# A minibinder for a CheY-like receiver domain

Target, a CheY or CheY-like receiver domain from Erythrobacteraceae: MTGRFKILIVEDEAFICMDLVDLFEDAGFETLEAFHAEEAFKIMADSRDGIDLLLTDINLGQGPDGWDVARKSRELLGELPIIFVSEDSQCDWEKQYISKSVMFAKPVQGKDLLEAVNAAIK

Starting binder, 89 residues: SLREAVKALVAALMEMLASGEELDAEDAEALIEAIRRFGEANRGKPRYRYWSDPESEKKIRSAIRRLFSGEASPERQYRFYLALYRQLQ

Here is the predicted structure of the unmutated complex.
């Protein structure tokens, strides 16, 4: 295998981001992490042939949000699976159509995210 | 304030890292304790929910200790500390 399945993780809460990195690396995935949207944009531009899935919070604090990250990923990376995580169970999902994506409401269990990633790579 | 004290500690770690200084286990334990105290003092605030959650305490300690153990590149450490600093703003 030329490389492991690689996940871009975008999460502005530093400890949660690193917990996700540990979760997916322990499961055998490669990870790239971004703590805000502009960082994610740079990573996507620099690593475009190596990212297989985007996992992003919708709310990323100040600046662009997870919708912006997802749209940029379609521009730079094309059709890759996207997993959104939202602090609000009521989200503008139907108003913000993004193909090949699913959404989870916080709190979300690590095992559920892992199952979703495994399902998406099929 | 406790917020300003934790911000100052994080900023000091970032400056030490930028100047090429080595961060050690004592620095890691100082940060762990600072995060614990801040989380306790801010219990109930949604922005810091993870910091005060008893189920997260072990994970936070582990994450910080791994950062200080040399497993993370200086760039990764800096980005983590910057993210932490931004969260304390």
């Amino acid at each position: 295998m030329t490389g492991r399945f690689k996940i871009l993780i975008v999460e502005d809460e530093a400890f949660i981001c690193m917990d996700l990195v540990d979760l997916f690396e322990d499961a055998g995935f490669e990870t790239l992490e971004a703590f805000h949207a502009e960082e994610a944009f740079k990573i996507m531009a620099d690593s475009r042939d190596g990212i297989d899935l985007l996992l992003t919070d919708i709310n990323l604090g100040q600046g662009p949000d997870g919708w912006d990250v997802a749209r940029k990923s379609r521009e730079l990376l094309g059709e890759l699976p996207i997993i959104f995580v939202s602090e609000d169970s009521q989200c503008d999902w139907e108003k913000q159509y993004i193909s090949k994506s699913v959404m989870f409401a916080k709190p979300v269990q690590g095992k559920d995210l892992l199952e979703a990633v495994n399902a998406a790579i099929k | 304030s406790l917020r300003e004290a934790v911000k100052a500690l994080v900023a000091a770690l970032m400056e030490m890292l930028a100047s090429g200084e080595e961060l050690d286990a004592e620095d890691a334990e100082a940060l762990i304790e600072a995060i614990r105290r801040f989380g306790e003092a801010n219990r109930g605030k949604p922005r810091y929910r993870y910091w005060s959650d008893p189920e997260s305490e072990k994970k936070i300690r582990s994450a910080i200790r791994r950062l200080f153990s040399g497993e993370a590149s200086p760039e990764r450490q800096y980005r983590f500390y910057l993210a932490l600093y931004r969260q304390l703003q």

The site includes a target helix bearing hydrophobic A14, F15, I16 and M18 and acidic D19 and D22. Nearby lie the target's E13, E33, F35, H36 and E39. All structures here are modeled, so every effect on binding is a prediction rather than a measurement.

Each design makes one binder mutation in the reference, meaning the best design so far, which is initially the starting binder.

## The rim near target H36

Q: Compared with the reference, does the R86Q design have improved predicted binding?

A: No, it is on a par. R86, on binder helix 4, rests against target H36, while glutamine finds no lasting partner. Elsewhere, binder Y50 and R66 pick up packing with target E13 and D22. The H36 contact appears dispensable, and the reference stays.

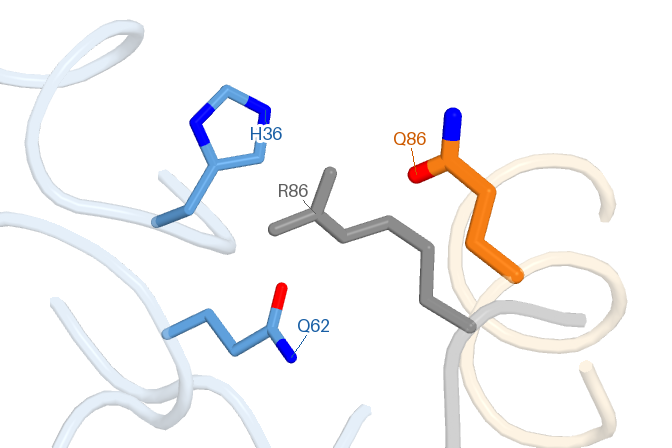
R86Q near target H36 and Q62, with the old side chain in gray, the new one in orange and target residues in blue. Here and below, any dashes link polar atoms that lie close in one sampled model; the text goes by what most predictions agree on, which may be fewer bonds.

## Around target F15 and D19

Q: Will I60F let the binder engage the target more strongly?

A: No, less strongly in the prediction, so I60 is kept. Both side chains at this helix 3 position touch target F15, and the contacts alone do not explain the decline. A larger, rigid ring may fit the space less well than isoleucine.

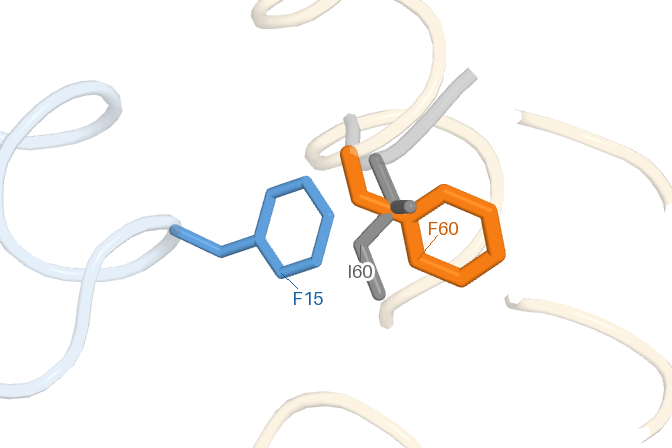
I60F beside target F15.

Q: Which direction does predicted affinity move with I35M?

A: It stays put, as does the reference. On binder helix 2, methionine takes over isoleucine's packing against target F15. Binder R66 also gains packing with target D22, and binder Q87 a hydrogen bond to the target's A14 backbone. Either greasy side chain seems adequate here.

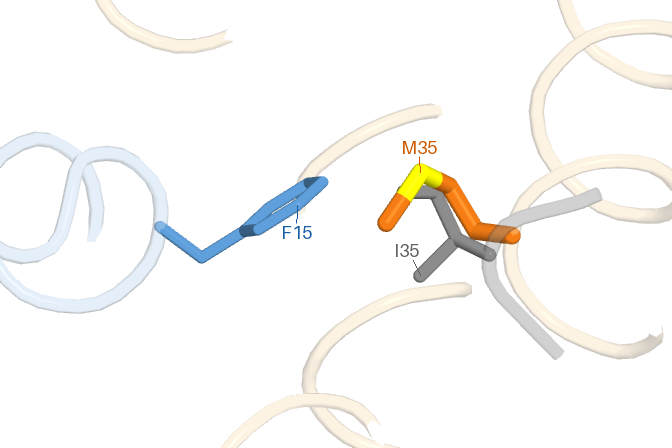
I35M beside target F15.

Q: Is the Y50F design expected to bind better than the reference?

A: No, about equally, so tyrosine remains. This binder loop residue lies against target F15 and I16 with or without its hydroxyl, suggesting that the ring does the work in this setting. Binder Q87 again gains a hydrogen bond to the target's A14 backbone.

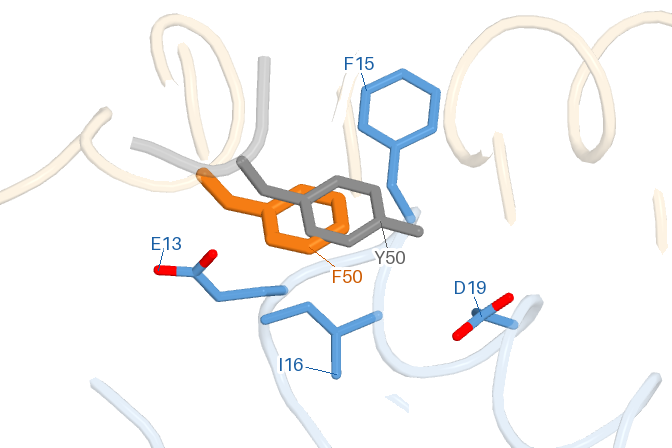
Y50F with target E13, F15, I16 and D19.

Q: Will K59R give the binder a stronger predicted hold?

A: No, about the same, and it is not adopted. K59, on binder helix 3, packs against target D19 and forms a salt bridge with it. Arginine keeps the positive charge but only grazes D19. That bridge may contribute little, as is common for charge pairs exposed to water.

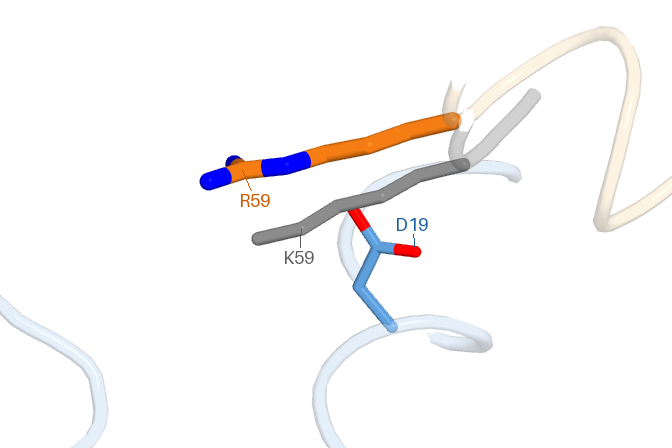
K59R beside target D19.

## The patch formed by target F15, M18 and F35

Q: Which way does computed affinity go with A63L?

A: Upward. Alanine on binder helix 3 makes no sustained contact with the target, whereas leucine reaches both F15 and M18. The longer side chain probably fills empty space and shields these hydrophobic target residues from water. A63L becomes the reference.

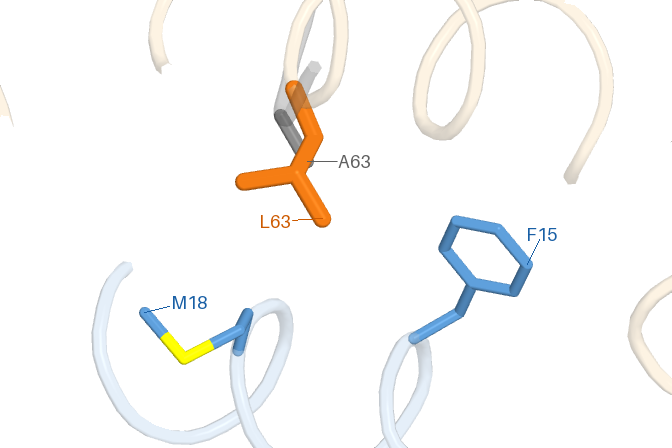
A63L with target F15 and M18.

Q: Does the A83M design improve on the reference's predicted binding?

A: No, binding declines sharply, and A83 is kept. Alanine on binder helix 4 sits against target F35, and methionine additionally reaches A14 and C17. However, binder L63 loses target F15, and binder R79 and I-helix neighbor F80 lose target F35. New salt bridges join binder R49 and R76 to target E87 and E25, and binder W51 hydrogen-bonds to target E13. This reshuffling suggests that methionine is too bulky and displaces the binder.

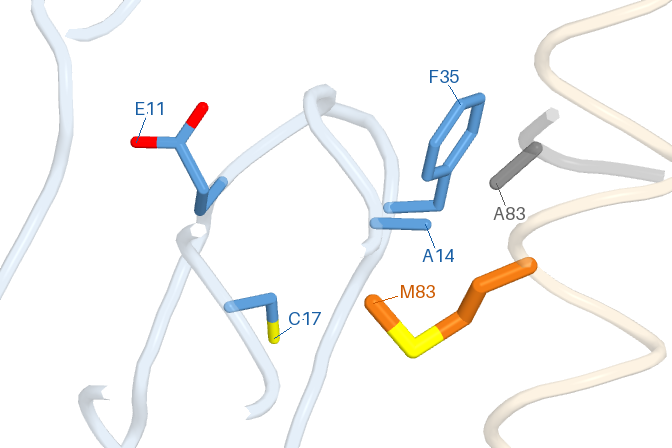
A83M with target E11, A14, C17 and F35.

Q: Will L63Y let the binder engage the target more strongly?

A: No, about as strongly in the model, so leucine stays. Tyrosine keeps the contact with target M18 but gives up F15. Taken with A63L, this suggests that position 63 benefits from a side chain long enough to reach M18, whether aliphatic or aromatic.

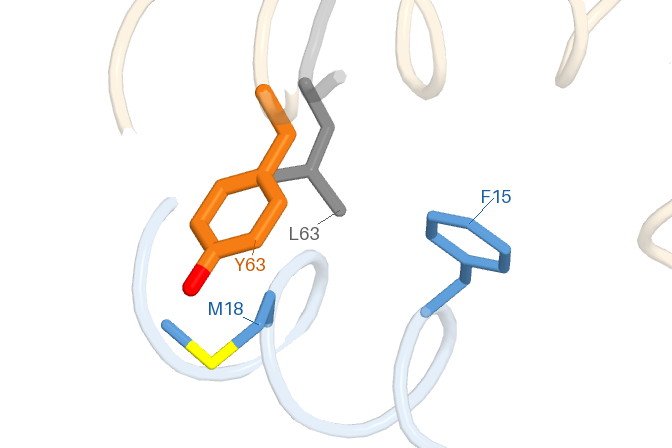
L63Y with target F15 and M18.

## Helix 4 against target E33 and its neighbors

Q: Which direction does predicted affinity move with R76K?

A: Downward, so R76 remains. On binder helix 4, arginine forms a salt bridge with target E33, while lysine only brushes E33 and M18. A hydrogen bond gained between binder Q87 and target E13 does not compensate. Arginine's longer reach and broad charged tip probably matter, since positive charge alone does not preserve the bridge.

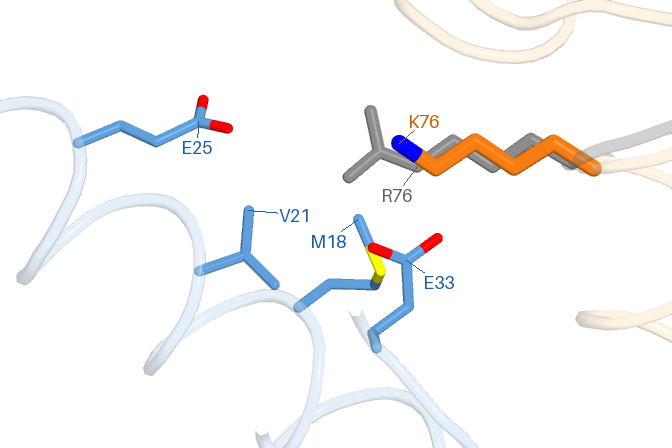
R76K with target M18, V21, E25 and E33.

Q: Compared with the reference, does the F80I design have improved predicted binding?

A: Yes, binding improves. Phenylalanine on binder helix 4 touches target A14, F15, M18 and F35, while isoleucine retains just M18 and F35. Binder K59 also gains packing against target D19. The contacts do not readily explain the gain, though a smaller side chain may let the surfaces settle together. The new reference carries A63L+F80I.

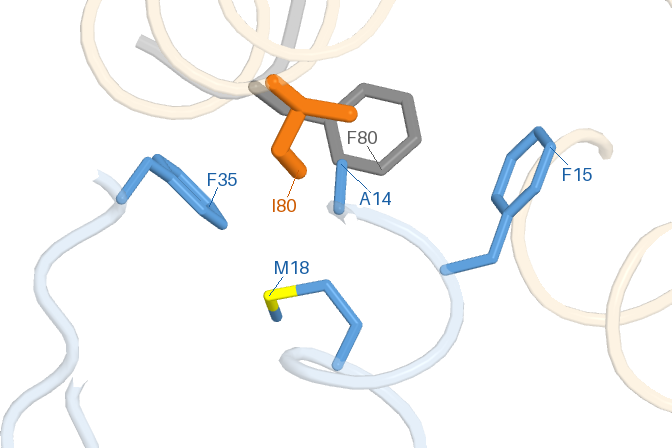
F80I with target A14, F15, M18 and F35.

Q: Will L84R strengthen the binder's modeled grip?

A: No, it weakens it greatly, and L84 is kept. Leucine on binder helix 4 nestles against target A14 and F15. With arginine, the binder cannot be placed reliably, so its contacts are unknown. A likely cause is the cost of burying a long, charged side chain against a nonpolar surface.

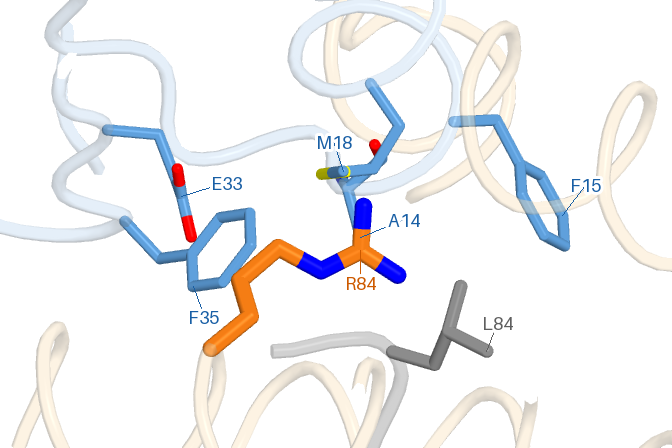
L84R laid onto the earlier design's pose, with target A14, F15, M18, E33 and F35.

## Binder loops facing target F15 and M18

Q: Where does expected affinity go with W51M?

A: Nowhere, and the reference is unchanged. Methionine in this binder loop touches target F15, as tryptophan does. Binder K59 and L84 lose their packing with target D19 and A14, at no apparent net cost. The large ring does not seem essential.

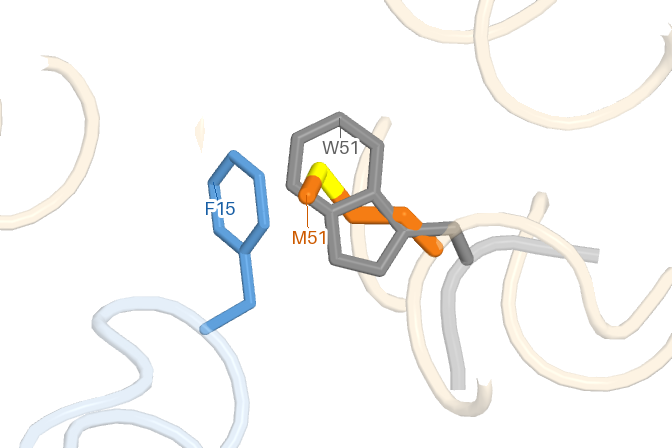
W51M beside target F15.

Q: Is the A72F design predicted to bind better than the reference?

A: Yes, binding improves. Alanine, in the binder loop before helix 4, has no regular contact with the target. Phenylalanine extends to target M18, which binder L63 and I80 already touch. Covering more of that hydrophobic side chain plausibly explains the gain. The reference now carries A63L+A72F+F80I.

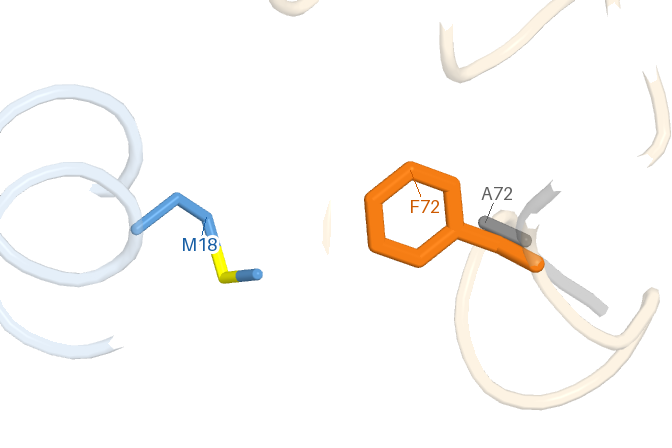
A72F beside target M18.

## The acidic edge at target E33 and E39

Q: Will R79D let the binder engage the target more strongly?

A: No, far less strongly in the prediction, so R79 stays. This helix 4 arginine forms salt bridges with target E33 and E39, hydrogen-bonds to the E33 backbone, and packs against F35 and E39. Aspartate loses all of these and puts a negative charge near E39. Lost attraction and added repulsion probably both contribute.

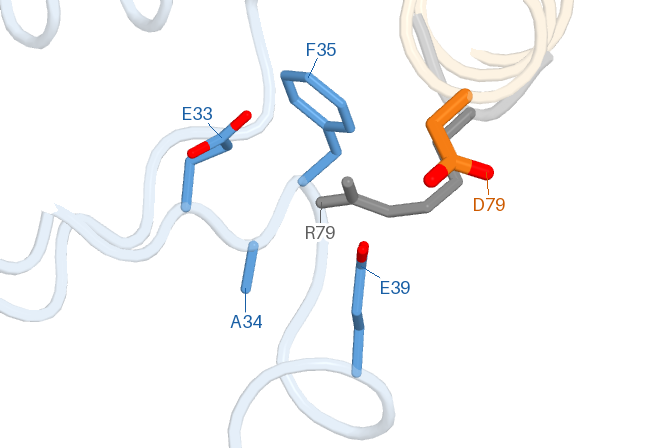
R79D with target E33, A34, F35 and E39.

## The loop over target F15 and I16

Q: Which direction does predicted affinity move with W51M, now that the reference includes A72F?

A: It stays put again, and W51 is retained. Either side chain touches target F15. This time binder R49 gains a salt bridge with target E87 and binder I64 gains packing with target F15, while binder L84 loses target A14. The tolerance for methionine holds in both backgrounds.

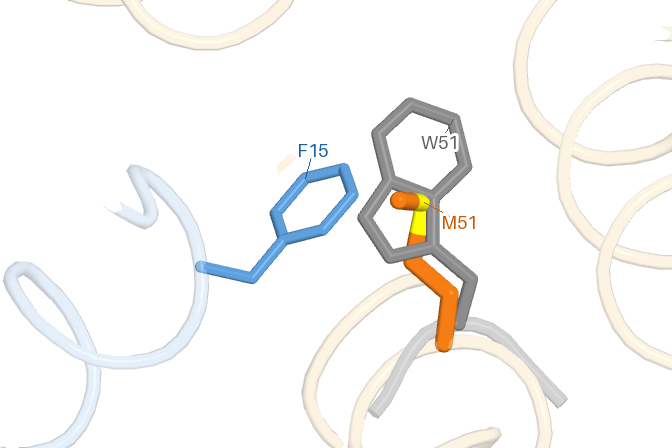
W51M next to target F15.

Q: Does the Y50K design have better computed binding than the reference?

A: No, binding declines, and Y50 stays. In this reference, the loop tyrosine lies against target F15, I16 and D19 and hydrogen-bonds to D19. Lysine keeps only I16 and forms no salt bridge with D19. Since phenylalanine is tolerated in the starting binder, losing the ring probably matters, although the hydroxyl is not tested alone in this later background.

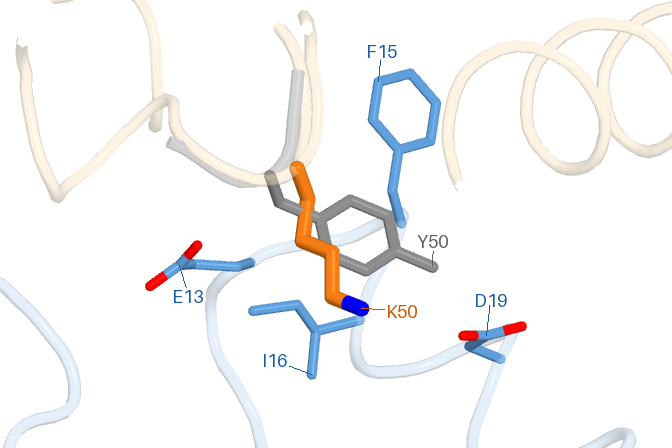
Y50K with target E13, F15, I16 and D19.

## The whole interface

The best design is A63L+A72F+F80I. It is predicted to bind far better than the starting binder, and its interface is modeled with confidence.

Final binder: SLREAVKALVAALMEMLASGEELDAEDAEALIEAIRRFGEANRGKPRYRYWSDPESEKKIRSLIRRLFSGEFSPERQYRIYLALYRQLQ

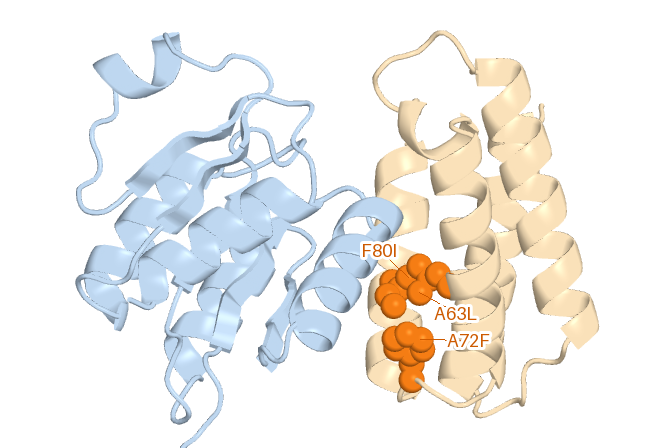
The final complex, with the target in pale blue, the binder in pale orange and side chains that differ from the start as orange spheres.

## What this target wants

The predictions favor well-fitted hydrophobic cover over target F15, M18 and F35. Binder positions 63 and 72 benefit from reaching M18, with leucine or tyrosine at 63 and phenylalanine at 72. Isoleucine is preferred to phenylalanine at both 60 and 80. Position 83 does best staying small, position 84 nonpolar and position 50 aromatic.

At the acidic edge, the models favor binder R76 against target E33 and binder R79 against E33 and E39. They are more permissive at binder 35 and 51, which accept methionine, at 59, which accepts arginine, and at 86, which accepts glutamine.

The predictions argue against lysine at binder 50 or 76, and most strongly against extra bulk at 83, a charged side chain at 84 and a negative charge at 79.